Interviewer: The site on CcgAII, a protein from Enterobacterales, mixes acidic side chains with exposed tyrosines and hydrophobic patches. How can a nanobody cover the greasy parts while satisfying the polar ones?

The target is: MCEYHDYEIINKYRNIFSELSKTEQSRCGCVYEMYQRNLSTAIDGYLSELTQEDKRKVIQLARAEFDYISPEEITEAIRQNQEDGYCSHGLDPNCCPLGCGDI

The starting nanobody is: QVQLVESGGGLVQAGGSLRLSCAASGITEPLNYMGWYRQAPGKERELVAGIGRSGVLKYYADSVKGRFTISRDNAKNTVYLQMNSLKPEDTAVYYCAAALRIFRTFDYWGQGTQVTVSS

Designer: Initially, CDR1 meets target Tyr32 and Gln36, CDR2 hydrogen-bonds to target Asp67, and CDR3 covers the patch around target Ile69 and Ala77. All structures and binding effects here are computed, not measured. Numbering is sequential along each chain, with no antibody scheme.

Interviewer: What does Gly52→Arg do in CDR2?

Designer: Predicted binding is weaker. Glycine only grazes target Tyr32 and Asp67, and arginine may lack room there, though the variant has no reliable pose to confirm this.

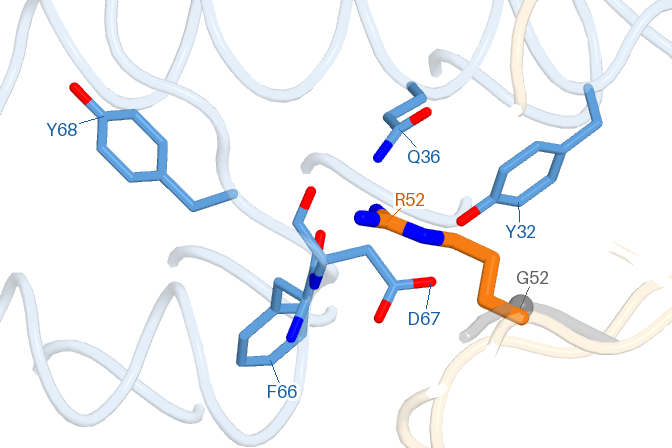
Gly52→Arg overlaid on the earlier pose near target Tyr32 and Asp67, with the old residue gray, the new orange and the target blue. These views use one predicted model apiece and draw its polar contacts as dashes; the discussion ignores those that don't recur across predictions.

Interviewer: And Ser54→Phe, in the same loop?

Designer: It also weakens predicted binding. Serine hydrogen-bonds to target Asp67 through both backbone and side chain. A ring may be too bulky here, but its placement is uncertain.

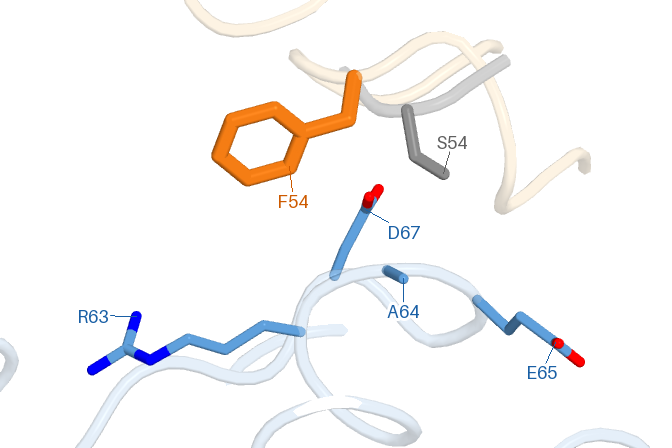
Ser54→Phe near target Glu65 and Asp67.

Interviewer: What about nearby Val56→Phe?

Designer: Predicted binding is about the same. Either side chain rests against target Glu65, and a new contact between binder Leu57 and target Leu39 brings no evident benefit.

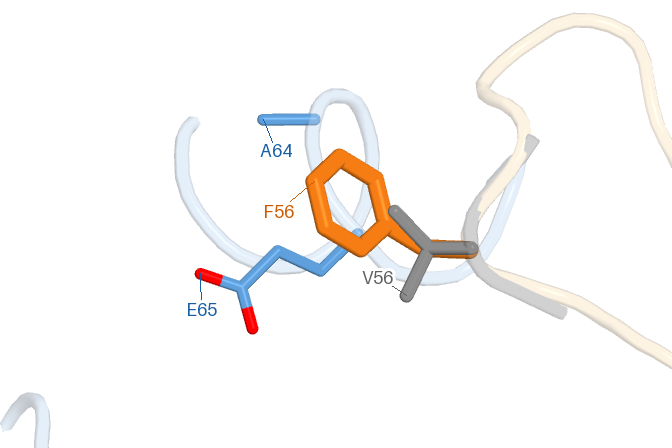
Val56→Phe beside target Ala64 and Glu65.

Interviewer: And Val56→Thr?

Designer: Predicted binding is stronger, making this the current lead. Threonine resembles valine in shape but carries a hydroxyl, and it hydrogen-bonds to the backbone of target Glu65. That plausibly helps, although neighbors also rearrange: binder Arg53 gains a backbone bond to target Tyr32, while binder Lys58 loses one to target Gln25.

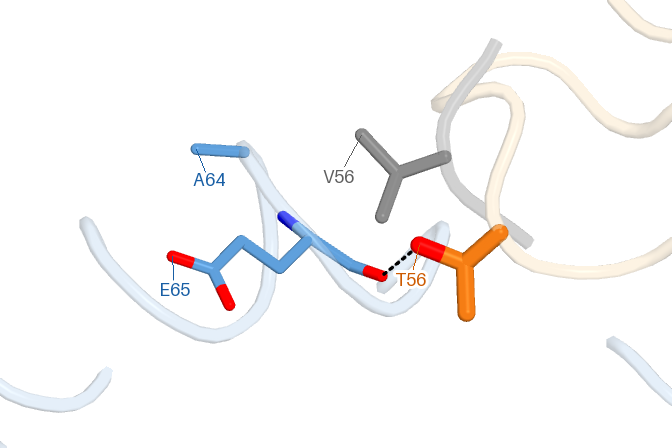
Val56→Thr beside target Ala64 and Glu65.

Interviewer: How does Arg53→His/Tyr59→Trp fare in CDR2?

Designer: It is predicted to bind more weakly, with no dependable pose. Histidine may not reproduce arginine's bond to the backbone of target Tyr68, and tryptophan may fit poorly where tyrosine meets target Cys30. Either could be responsible.

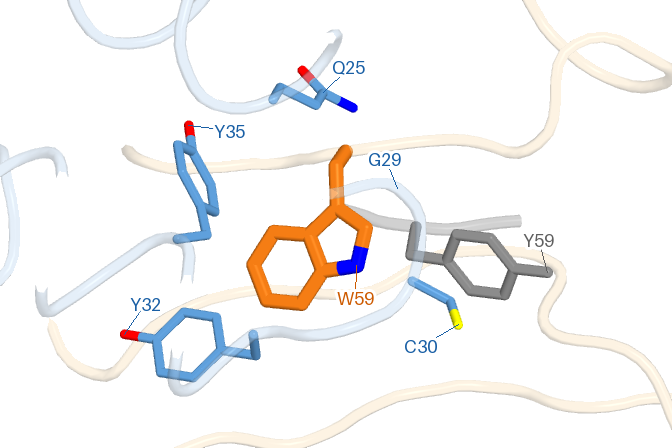
Tyr59→Trp near target Cys30 and Tyr32.

Interviewer: In CDR3, what comes of Ile102→Trp?

Designer: Weaker predicted binding. Isoleucine sits against target Ile69 and Ala77, a spot perhaps too tight for an indole, although the new arrangement is unresolved.

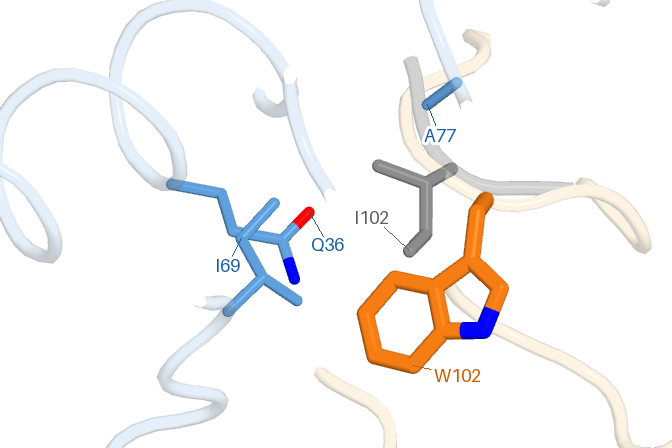
Ile102→Trp near target Ile69 and Ala77.

Interviewer: What about Arg53→Gly/Arg101→Tyr, spanning CDR2 and CDR3?

Designer: Predicted binding is far weaker, and no clear pose emerges. Binder Arg101 only brushes target Gln80, whereas Arg53 bonds to target Tyr32, Asp67 and Tyr68. Glycine might loosen that network, but the two effects cannot be separated.

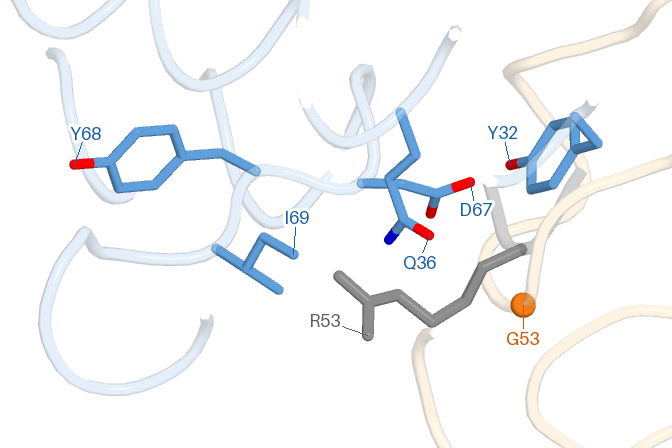
Arg53→Gly near target Tyr32, Asp67 and Tyr68.

Interviewer: And Gly52→Tyr/Leu57→Met in CDR2?

Designer: This design has much weaker predicted binding and cannot be placed reliably. Leucine had touched target Gln25, Tyr32 and Tyr35. Crowding at binder position 52 would fit the earlier arginine result, though methionine may contribute.

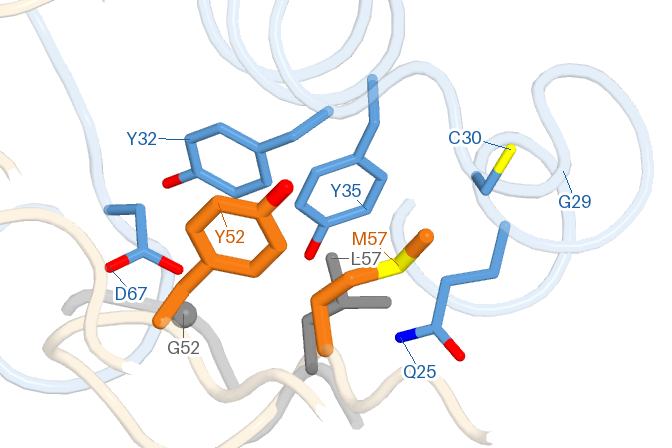
Gly52→Tyr/Leu57→Met near target Tyr32, Tyr35 and Asp67.

Interviewer: What happens with Phe103→Val in CDR3?

Designer: Predicted binding holds roughly level, so the current lead stays. The ring spans target Glu33, Arg37, Ile69, Ile74, Ala77 and Ile78. Valine keeps only Ala77 and the backbone bond to target Asn81. New contacts, including a backbone bond from binder Thr105 to target Gly90, may compensate.

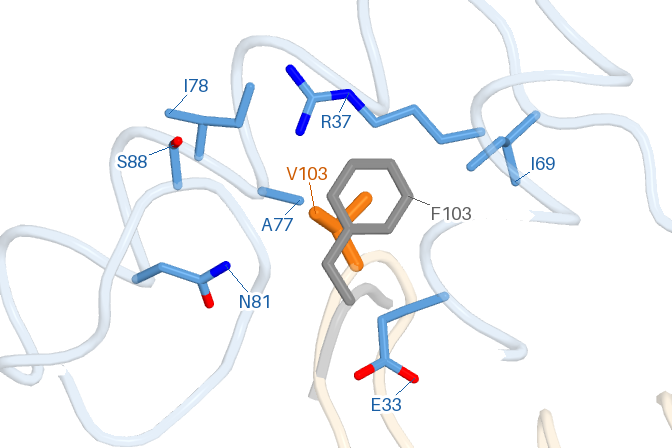
Phe103→Val among target Arg37, Ile69 and Ala77.

Interviewer: And Leu57→Ile?

Designer: There is little difference in predicted binding. The branched isomer keeps target Tyr35 but leaves Gln25 and Tyr32. Binder Ser54 and Thr56 also lose their bonds to target Glu65, so those seem dispensable in this setting.

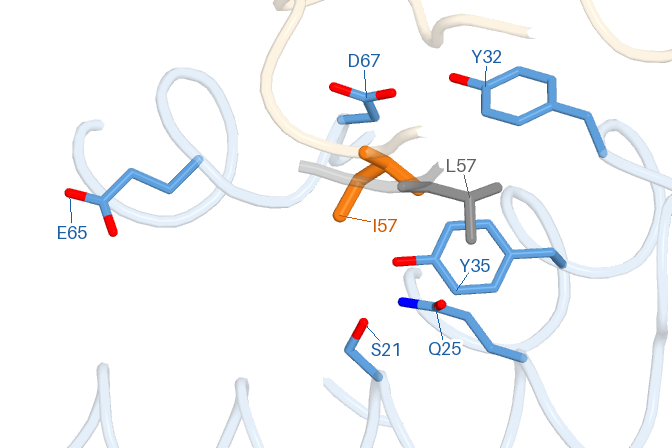
Leu57→Ile near target Gln25, Tyr32 and Tyr35.

Interviewer: What about Leu57→Asn/Phe103→Leu?

Designer: The pair strengthens predicted binding and joins Thr56 in the current lead. Asparagine stays against target Tyr32 and Tyr35, while leucine retains the ring's contacts except target Ile78. An amide may suit those partly polar tyrosines, but the contacts do not explain the gain or assign it to either change.

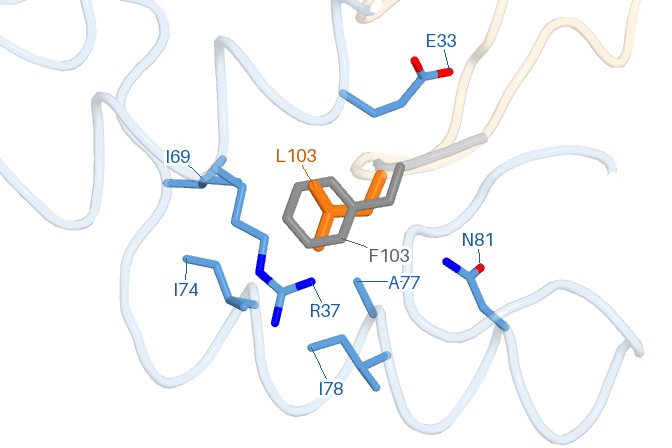
Phe103→Leu among target Ile69, Ile74 and Ala77.

Interviewer: How does Ser54→Ala compare?

Designer: Predicted binding is essentially unchanged, and serine stays. Alanine loses the hydroxyl's bonds to target Glu65 and Asp67, yet still touches Glu65 and keeps its backbone bond to Asp67. Given the phenylalanine result, small size may matter more than the hydroxyl.

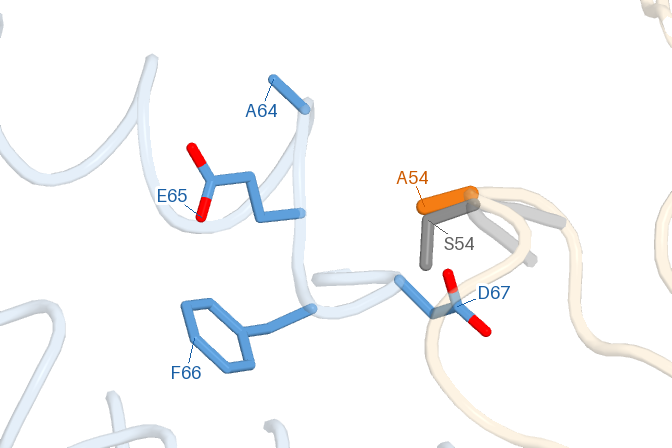
Ser54→Ala beside target Glu65 and Asp67.

Interviewer: And Thr56→Pro/Thr105→Tyr, in CDR2 and CDR3?

Designer: Binding is predicted to be far weaker. Binder Thr56 had bonded to the backbone of target Glu65, and Thr105 used its own backbone to bond to target Glu33 and Gly90. Both replacements merely skim those partners, which suggests two loops losing their hold together.

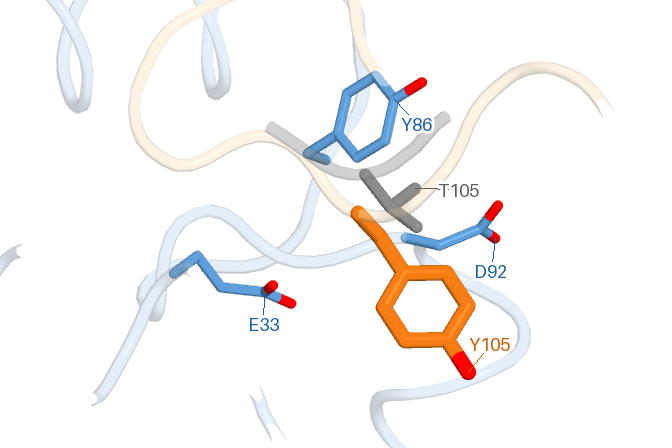
Thr105→Tyr near target Glu33 and Tyr86.

Interviewer: What does Tyr33→Glu/Ala99→Gln do, in CDR1 and CDR3?

Designer: It gives stronger predicted binding, and both changes enter the current lead. Glutamate lies against target Tyr32, as tyrosine did, despite the like charge of target Glu33 nearby. Glutamine lightly touches both, where alanine had no steady contact. Binder Asn32 gains packing and a hydrogen bond with target Tyr32, so the benefit may be indirect.

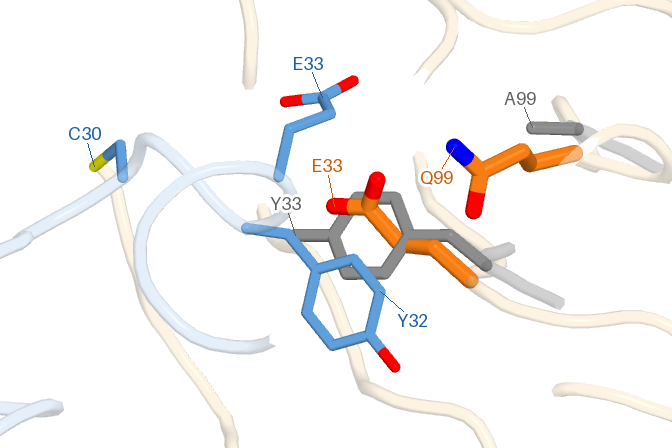
Tyr33→Glu/Ala99→Gln near target Tyr32 and Glu33.

Interviewer: Back in CDR2, what about Ser54→Gly/Asn57→Thr?

Designer: Predicted binding weakens. Threonine adds a hydrogen bond to target Tyr35, but glycine keeps only the backbone bond to target Asp67. Binder Thr56 loses its bond to target Glu65, and binder Asn32 leaves target Tyr32. Together these losses may outweigh the addition.

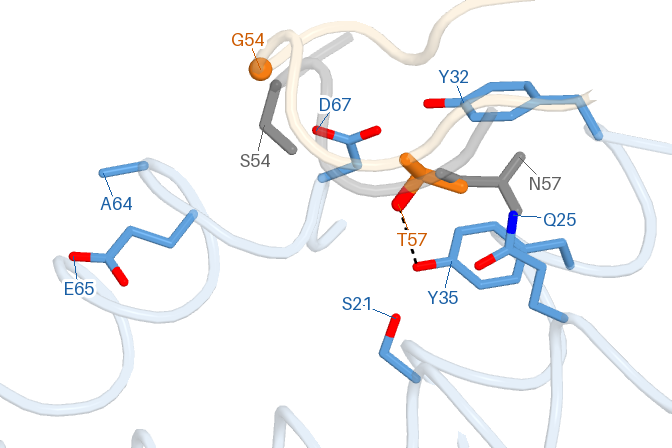
Ser54→Gly/Asn57→Thr near target Tyr35, Glu65 and Asp67.

Interviewer: And the binder changes Glu33→Ile/Leu103→Met?

Designer: Predicted binding becomes much weaker. Isoleucine removes the like-charge pairing and touches target Tyr32, Glu33 and Gln36, while methionine trades target Glu33 and Ile69 for Ile78. However, the pose shifts and binder Asn32 loses its bonds to target Tyr32 and Gln36, a possible source of the cost.

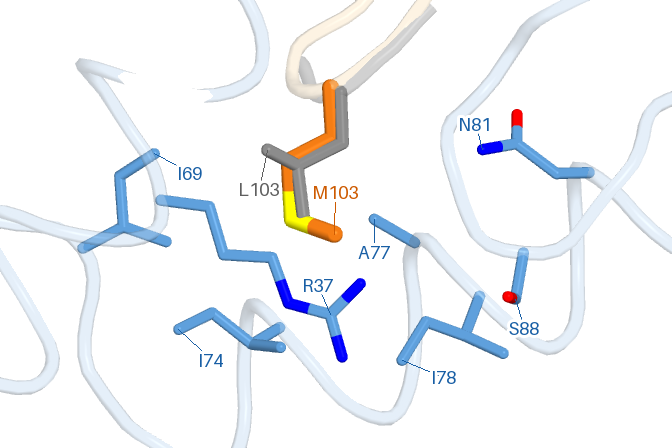
Leu103→Met among target Arg37, Ile74 and Ile78.

Interviewer: What does Thr105→Pro do?

Designer: It leaves predicted binding similar and is not carried forward. Proline has no backbone amide hydrogen, and the bond to target Gly90 disappears, as does binder Asn32's hold on target Tyr32. New packing against target Tyr86 may offset this.

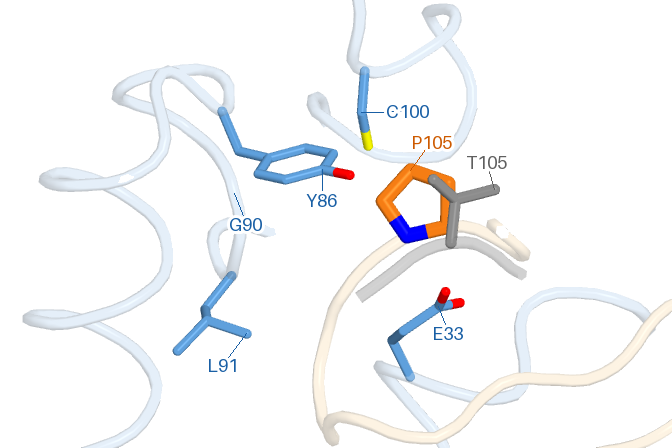
Thr105→Pro near target Tyr86 and Gly90.

Interviewer: And Glu33→Ile/Ile102→Pro on the binder?

Designer: Far weaker binding is predicted. Isoleucine still meets target Tyr32, but proline gives up packing against target Ile69, Glu73 and Ala77, only grazing Ala77 and Asn81. Again the pose shifts and binder Asn32 loses its bonds. Ile33 is common to both shifted designs, making it a suspect, though it never appears alone.

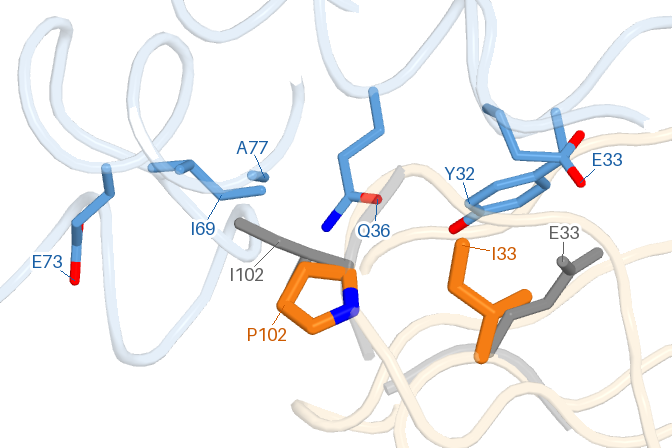
Glu33→Ile/Ile102→Pro near target Tyr32, Ile69 and Ala77.

Interviewer: Which design is best overall?

Designer: The one carrying Tyr33→Glu/Val56→Thr/Leu57→Asn/Ala99→Gln/Phe103→Leu. Its predicted binding is far stronger than the starting nanobody's, and its interface is confidently modelled.

Its sequence is: QVQLVESGGGLVQAGGSLRLSCAASGITEPLNEMGWYRQAPGKERELVAGIGRSGTNKYYADSVKGRFTISRDNAKNTVYLQMNSLKPEDTAVYYCAAQLRILRTFDYWGQGTQVTVSS

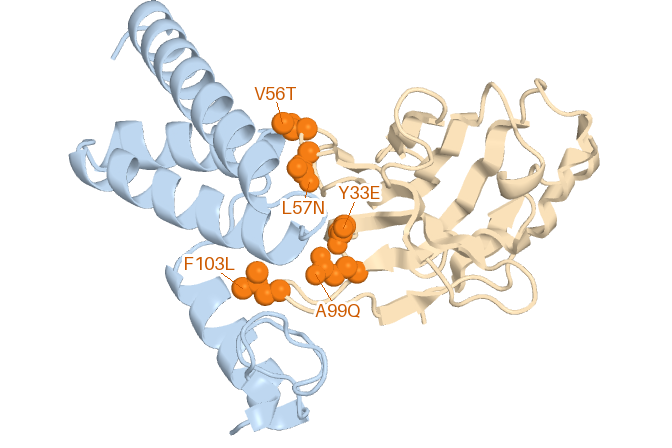
The final complex, with the target pale blue, the binder pale orange and the changed side chains as orange spheres.

Interviewer: So what does this target want from a binder?

Designer: The predictions favor a CDR2 that hydrogen-bonds along target Glu65 to Tyr68, with glycine at binder position 52, arginine at 53, serine or alanine at 54 and threonine at 56. In CDR1, they favor Asn32 bonded to target Tyr32 and Gln36.

In CDR3, they favor medium-sized aliphatic side chains at 102 and 103 over target Ile69 and Ala77, with binder Arg101 and Arg104 forming salt bridges to target Asp84, although Arg104 is never varied. Binder Asn57 with Leu103, and Glu33 with Gln99, are supported only as pairs.

They argue against bulk at binder positions 52, 54 and 102 and, less certainly, against replacing Arg53, putting proline at 56 or 102, or putting isoleucine at 33.